Biochemist: Our target is a STAS domain-containing protein from Adhaeribacter, and the site is a largely helical patch on its surface. The binder is a 73-residue minibinder with three helices.

Target: MQIFTRLQKNSYIVALNGKLDTENAVTVQDILLEALLLDTKEVMVDCEGLEDVSPSSLKSFVSTIRNLQQNRIGVVLIGVSQALNELFSVIGLNDFTRRLPSSVLISDDSLVDLYFCEL

Starting binder: SRRARVLAEVAEVEGRGGDSDEERRRRVRAILDILRRDALAARREVEETGSEEADPDFMFFLALMAQYLAQLQ

How do they meet?

Structural biologist: Every structure and outcome here is predicted, not measured. Binder helix 2 sets Arg36, Leu40 and Arg43 around target Val90. Helix 3 lays hydrophobic side chains over target Pro55, Ala83, Glu86, Leu87, Val90 and Ile91. Each round builds on, and is compared with, the best design so far, called the reference.

Biochemist: In binder helix 3, Ala66 only grazes target Leu87. Would p.Ala66Ile strengthen the grip?

Structural biologist: No, the predicted grip is far weaker, and the starting design stays. No reliable pose emerges. A branched side chain may be hard to accommodate in this particular sequence.

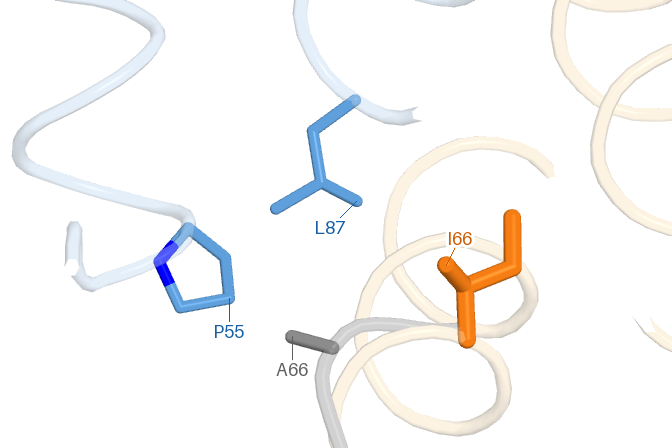
The p.Ala66Ile variant laid onto the starting pose, with the old side chain gray, the new one orange, and target Pro55 and Leu87 blue. Here and below, any dashes link polar atoms that lie close in one sampled model; the description keeps to bonds found in a majority of the models.

Biochemist: The next round combines p.Ala66Ile with p.Ala39Gly and p.Pro56Ala. Binder Ala39, in helix 2, brushes target Val90, while Pro56, in helix 3, has no lasting contact. Does this qualify as an improvement?

Structural biologist: It qualifies; predicted binding goes up, and all three substitutions enter the reference. Ile66 now rests against target Ser54, Pro55 and Leu87, while Gly39 and Ala56 add no contacts. Since isoleucine alone fails, one or both companions may adjust the helices so that it fits.

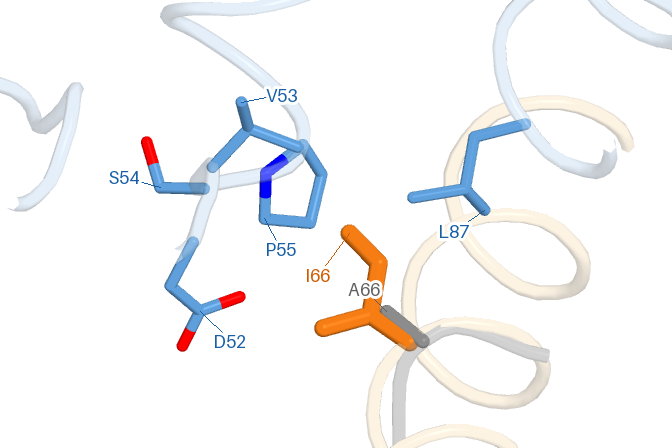
The p.Ala66Ile substitution beside target Ser54, Pro55 and Leu87.

Biochemist: Now take p.Val10Ile, p.Leu40Glu and p.Ile66Ser. Binder Val10, in helix 1, has no consistent target contact, Leu40 leans on target Val90, and Ile66 sits as you describe. Is binding more or less avid?

Structural biologist: Less avid in the prediction, so the reference stands. Glu40 still meets target Val90 and Ile10 stays uninvolved, but Ser66 merely skims target Asp52 and Leu87. Binder Leu62 gains contact with Val90, while Arg43 loses a hydrogen bond to the backbone of target Ile91. Reduced hydrophobic packing is a plausible cause.

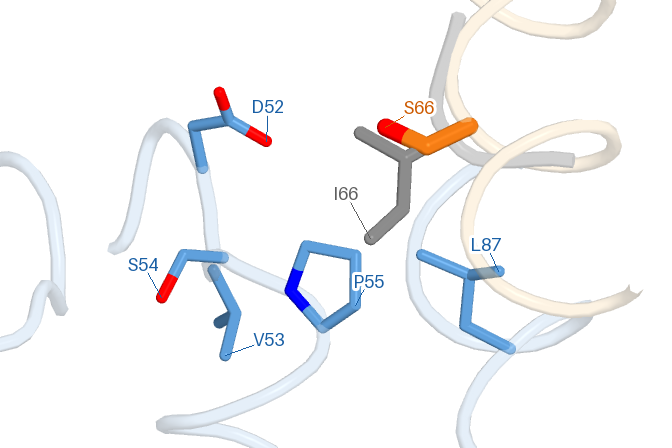
The p.Ile66Ser substitution with target Asp52, Ser54, Pro55 and Leu87.

Biochemist: Binder Arg36 forms a salt bridge with target Glu86 and lies against Val90. Would p.Arg36Asn tighten the hold?

Structural biologist: No, the modelled hold is much weaker, with no dependable pose. Asparagine is short and neutral, so it probably gives up both the charge pairing and the reach to Val90.

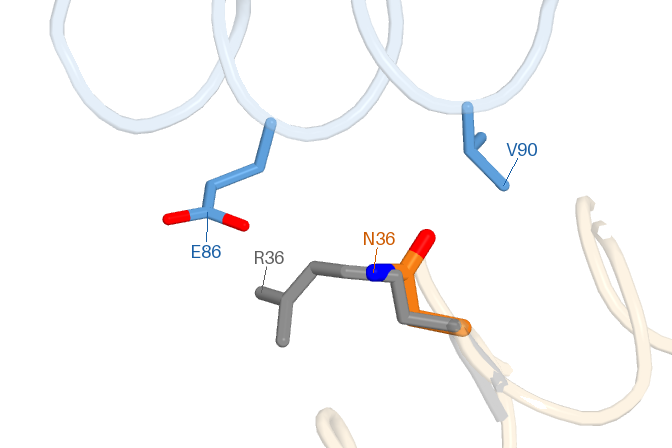
The p.Arg36Asn variant laid onto the reference pose near target Glu86 and Val90.

Biochemist: Consider p.Asp55Gln, p.Met59Phe and p.Ile66Phe, all in helix 3. Binder Asp55 pairs with target Lys59, Met59 contacts target Pro55 and Lys59, and Ile66 covers target Ser54, Pro55 and Leu87. If I can only afford improvements, does this qualify?

Structural biologist: It doesn't; computed binding drops sharply, and the binder cannot be placed with confidence. Losing a salt bridge could contribute, as could crowding from two aromatic rings.

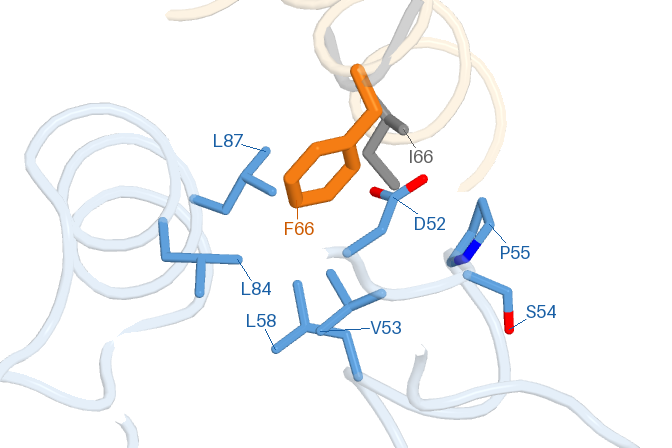
The p.Ile66Phe substitution laid onto the reference pose among target Ser54, Pro55, Leu58 and Leu87.

Biochemist: Return to binder Arg36, with its target partners Glu86 and Val90. Does p.Arg36Lys bind more or less avidly?

Structural biologist: About equally avidly, as predicted, so the reference keeps arginine. Lys36 makes only light contact with target Glu86, Ser89 and Val90. Set beside asparagine, this suggests that length or positive charge matters more than a well-formed salt bridge.

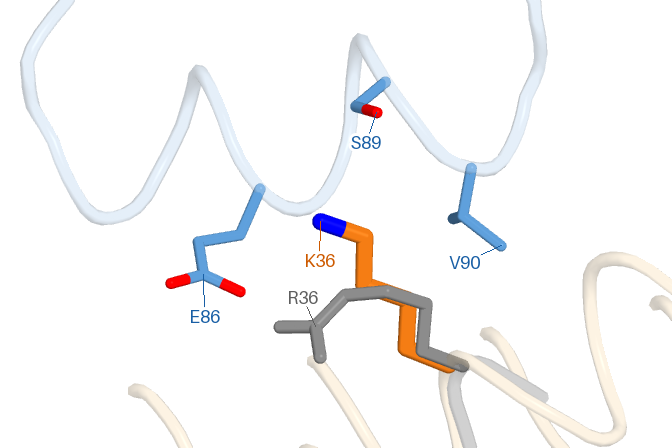
The p.Arg36Lys substitution with target Glu86, Ser89 and Val90.

Biochemist: Binder Arg43 hydrogen-bonds to the backbone of target Val90 and Ile91, Leu62 meets target Pro55 and Leu58, and Ile66 keeps its patch around target Leu87. Would p.Arg43Trp, p.Leu62Phe and p.Ile66Phe together strengthen the grip?

Structural biologist: No, they are predicted to weaken it greatly, leaving no trustworthy pose. Three aromatics may be too bulky here, and arginine's hydrogen-bonding group is gone, but I cannot separate those effects.

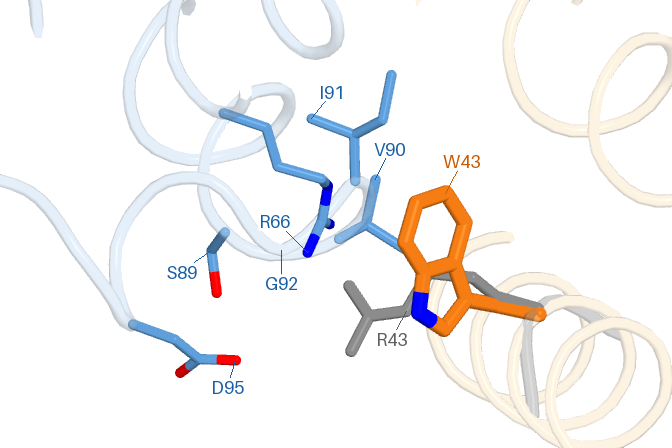
The p.Arg43Trp substitution laid onto the reference pose near target Val90, Ile91, Gly92 and Asp95.

Biochemist: Next come p.Leu40Ile, p.Leu62Glu and p.Gln73Phe. Binder Leu40 touches target Val90, Leu62 touches target Pro55 and Leu58, and Gln73, at the chain's end, just reaches target Ala83. Does this set earn a place in my budget?

Structural biologist: It doesn't; expected binding falls steeply, and the placement is uncertain. Burying glutamate against nonpolar residues could be costly, though this round does not isolate that substitution.

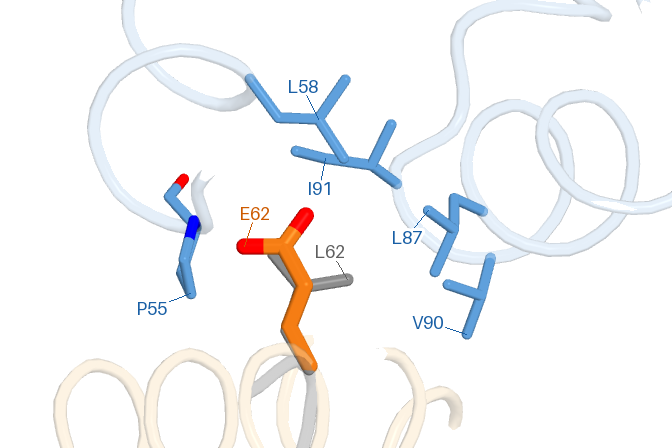
The p.Leu62Glu substitution laid onto the reference pose among target Pro55, Leu58, Leu87, Val90 and Ile91.

Biochemist: What about p.Gln73Trp alone, at that glancing contact with target Ala83? More or less avid?

Structural biologist: Far less avid, by the prediction. The binder adopts a different pose, in which Trp73 has no stable target contact. The contacts don't explain why a terminal residue has so large an effect.

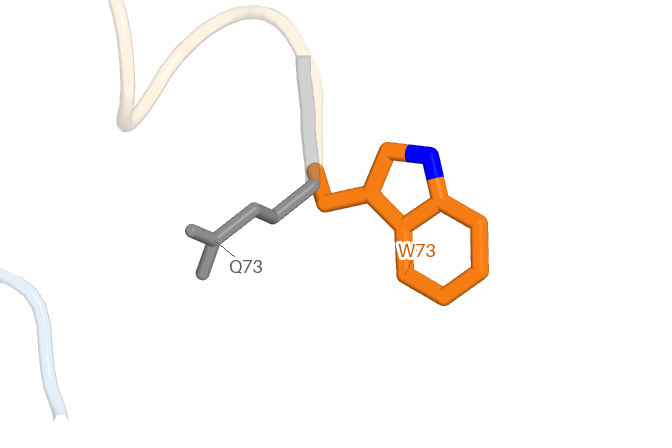
The p.Gln73Trp substitution, with the reference binder laid onto the variant's pose.

Biochemist: Binder Leu40 and Arg43 engage target Val90, Arg43 also holds Ile91, and Leu62 faces target Pro55 and Leu58. Would p.Leu40Gln, p.Arg43Asp and p.Leu62Asn improve the hold?

Structural biologist: No, the computed hold is far weaker, without a credible pose. Polar replacements probably sacrifice the leucines' packing, and aspartate cannot donate hydrogen bonds to backbone carbonyls as arginine does.

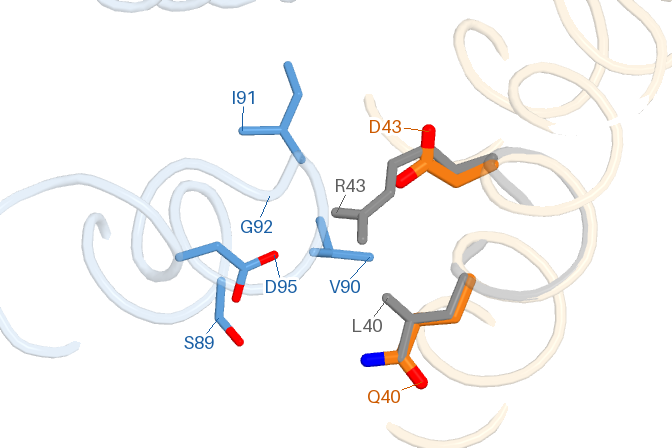
The p.Arg43Asp and p.Leu40Gln substitutions laid onto the reference pose near target Val90, Ile91 and Asp95.

Biochemist: Now p.Leu40Ile comes by itself, where leucine lies against target Val90. Does it qualify?

Structural biologist: It does; predicted binding rises, and this becomes the reference. Ile40 keeps the Val90 contact, although binder Arg43 loses its hydrogen bond to target Ile91. The contacts don't explain the gain; perhaps isoleucine's shape fits better. The earlier failure of the set containing it therefore seems to involve p.Leu62Glu, p.Gln73Phe or both.

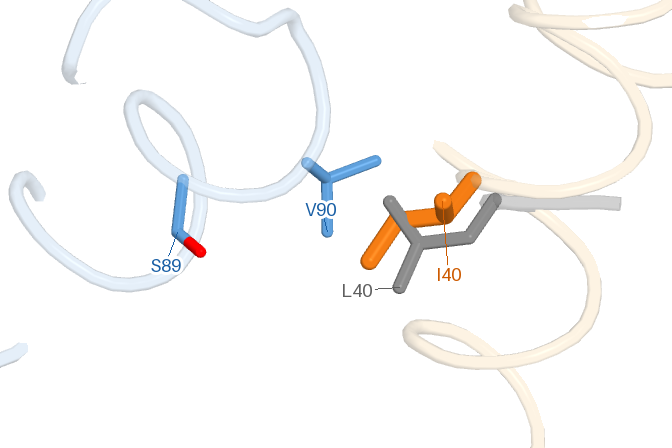
The p.Leu40Ile substitution beside target Ser89 and Val90.

Biochemist: Binder Arg43 still hydrogen-bonds to the backbone of target Val90 and lies along Ile91 and Gly92. Does p.Arg43Ile bind more or less avidly?

Structural biologist: Much less avidly, as modelled. The pose changes, putting Ile43 against target Arg66 and Phe96. Isoleucine's side chain cannot form that hydrogen bond, which may help hold the binder in register.

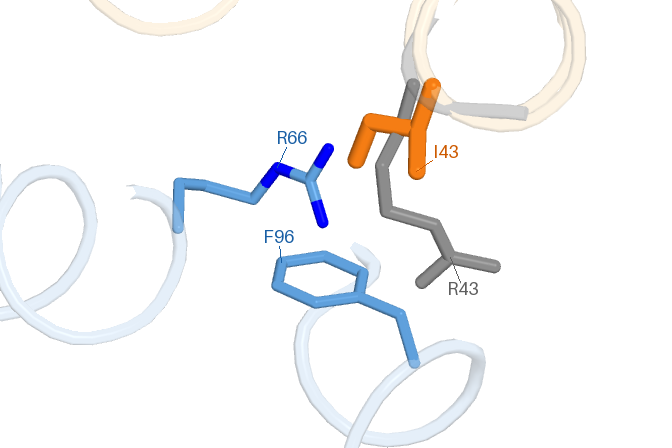
The p.Arg43Ile substitution near target Arg66 and Phe96, with the reference binder laid onto the variant's pose.

Biochemist: Binder Ile40 sits on target Val90. Would p.Ile40Asp strengthen the grip?

Structural biologist: No, the predicted grip weakens severely, and no convincing pose remains. Aspartate would probably shed water beside valine with no opposite charge to compensate. The variants carrying glutamate or glutamine here also fare worse, though alongside other substitutions.

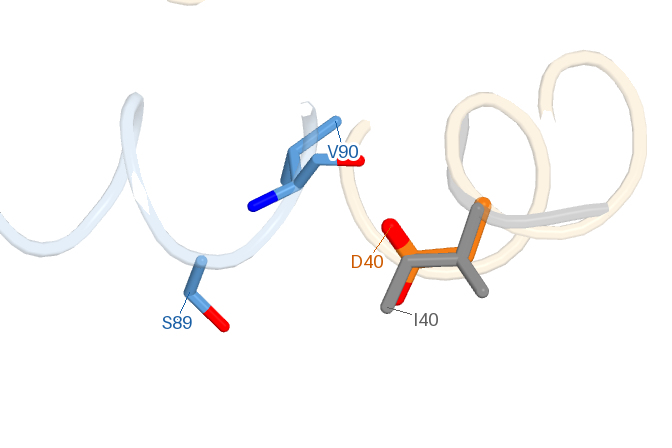
The p.Ile40Asp variant laid onto the reference pose beside target Ser89 and Val90.

Biochemist: Binder Ala63, in helix 3, lightly touches target Pro55. Is p.Ala63Leu worth paying for?

Structural biologist: It isn't; computed binding goes far down, and the pose is unreliable. There may be room for little more than a methyl group where the helix passes that proline.

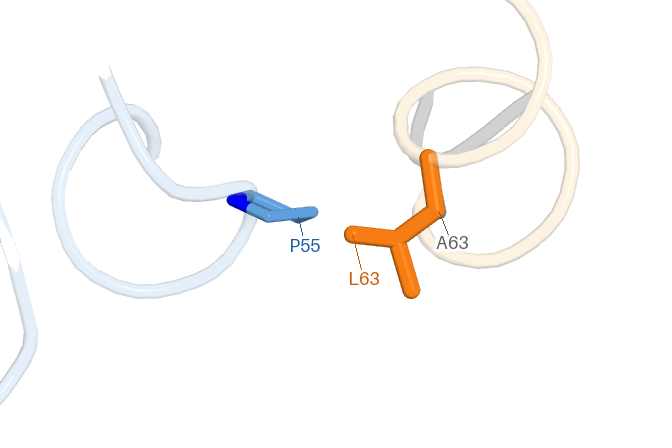
The p.Ala63Leu variant laid onto the reference pose beside target Pro55.

Biochemist: Take p.Arg43Trp, p.Asp55Ser and p.Met65Ile. Binder Arg43 holds target Val90 through Gly92, Asp55 pairs with target Lys59, and Met65 spans target Glu86, Leu87 and Val90. More or less avid?

Structural biologist: Far less avid in the prediction, with no well-defined pose. Two polar anchors are replaced, and a flexible methionine becomes branched. Any of these could be responsible.

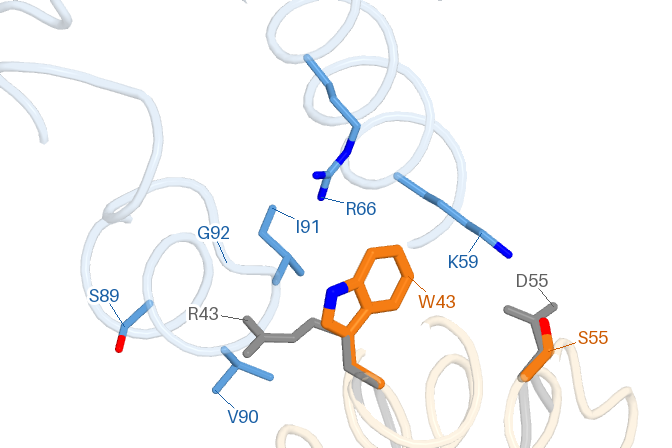
The p.Arg43Trp and p.Asp55Ser substitutions laid onto the reference pose with target Lys59, Val90, Ile91 and Gly92.

Biochemist: Binder Phe58, in helix 3, presses against target Val90 and Ile91. Would p.Phe58Leu tighten the hold?

Structural biologist: Yes, predicted binding strengthens, and the substitution joins the reference. Leu58 itself only brushes Val90, but binder Leu62 now reaches that valine, and Ile66 regains contact with target Ser54. The smaller side chain may let helix 3 settle closer.

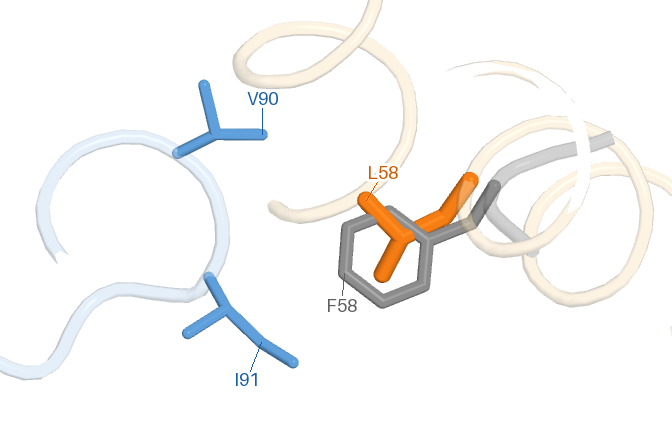
The p.Phe58Leu substitution with target Val90 and Ile91.

Biochemist: Consider p.Arg36Tyr, p.Arg43Tyr and p.Met59Asp. Binder Arg36 and Arg43 both engage target Val90 and form salt bridges with Glu86 and Asp95, respectively. Binder Met59 covers target Pro55, Ser56 and Lys59. Does this qualify?

Structural biologist: It doesn't; expected binding goes down. Tyr36 contacts target Ser89 and Val90, Tyr43 touches target Ile91 and hydrogen-bonds to Arg66, and Asp59 pairs with target Lys59. Binder Arg29 picks up a salt bridge to target Glu86, while Ile66 loses target Ser54. The new interactions apparently don't repay the loss of the original salt bridges and methionine packing.

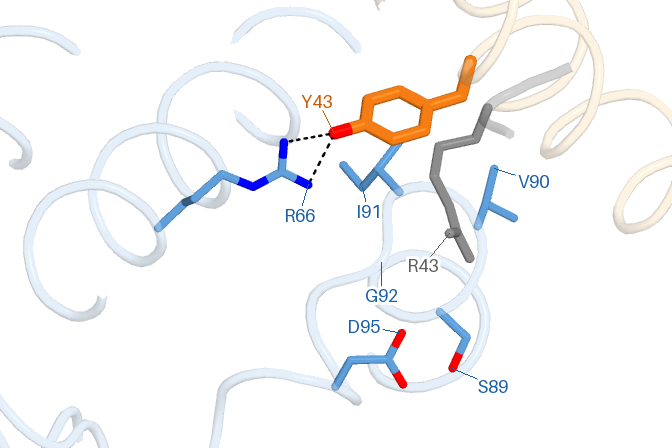
The p.Arg43Tyr substitution with target Arg66, Val90, Ile91 and Asp95.

Biochemist: Which design comes out best overall?

Structural biologist: The one carrying p.Ala39Gly, p.Leu40Ile, p.Pro56Ala, p.Phe58Leu and p.Ala66Ile. It is predicted to bind far better than the start, with a confidently modelled interface.

Its sequence: SRRARVLAEVAEVEGRGGDSDEERRRRVRAILDILRRDGIAARREVEETGSEEADADLMFFLALMIQYLAQLQ

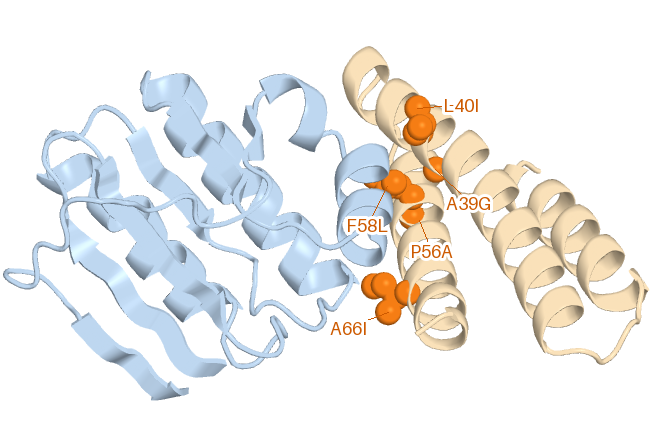
The whole final complex, with the target pale blue, the binder pale orange, and side chains that differ from the start as orange spheres.

Biochemist: So what does this target want from a binder?

Structural biologist: The predictions favor aliphatic side chains over target Pro55, Leu58, Leu87 and Val90, supplied by binder Ile40, Met59, Leu62, Met65, Ile66 and Leu69. Fit seems to count more than bulk: leucine beats phenylalanine at binder position 58, alanine beats leucine at 63, and Ile66 succeeds with Gly39 and Ala56 but not alone.

Around that core, they favor arginine or lysine at binder position 36, near target Glu86, and arginine at 43, reaching the target's Val90 backbone and Asp95. Binder Asp55 pairs with target Lys59, though no round isolates its value. They disfavor asparagine at binder position 36, aspartate at 40, isoleucine at 43 and tryptophan at 73. Less certainly, since the evidence comes from combined substitutions, they argue against polar or aromatic side chains at 62 and 66.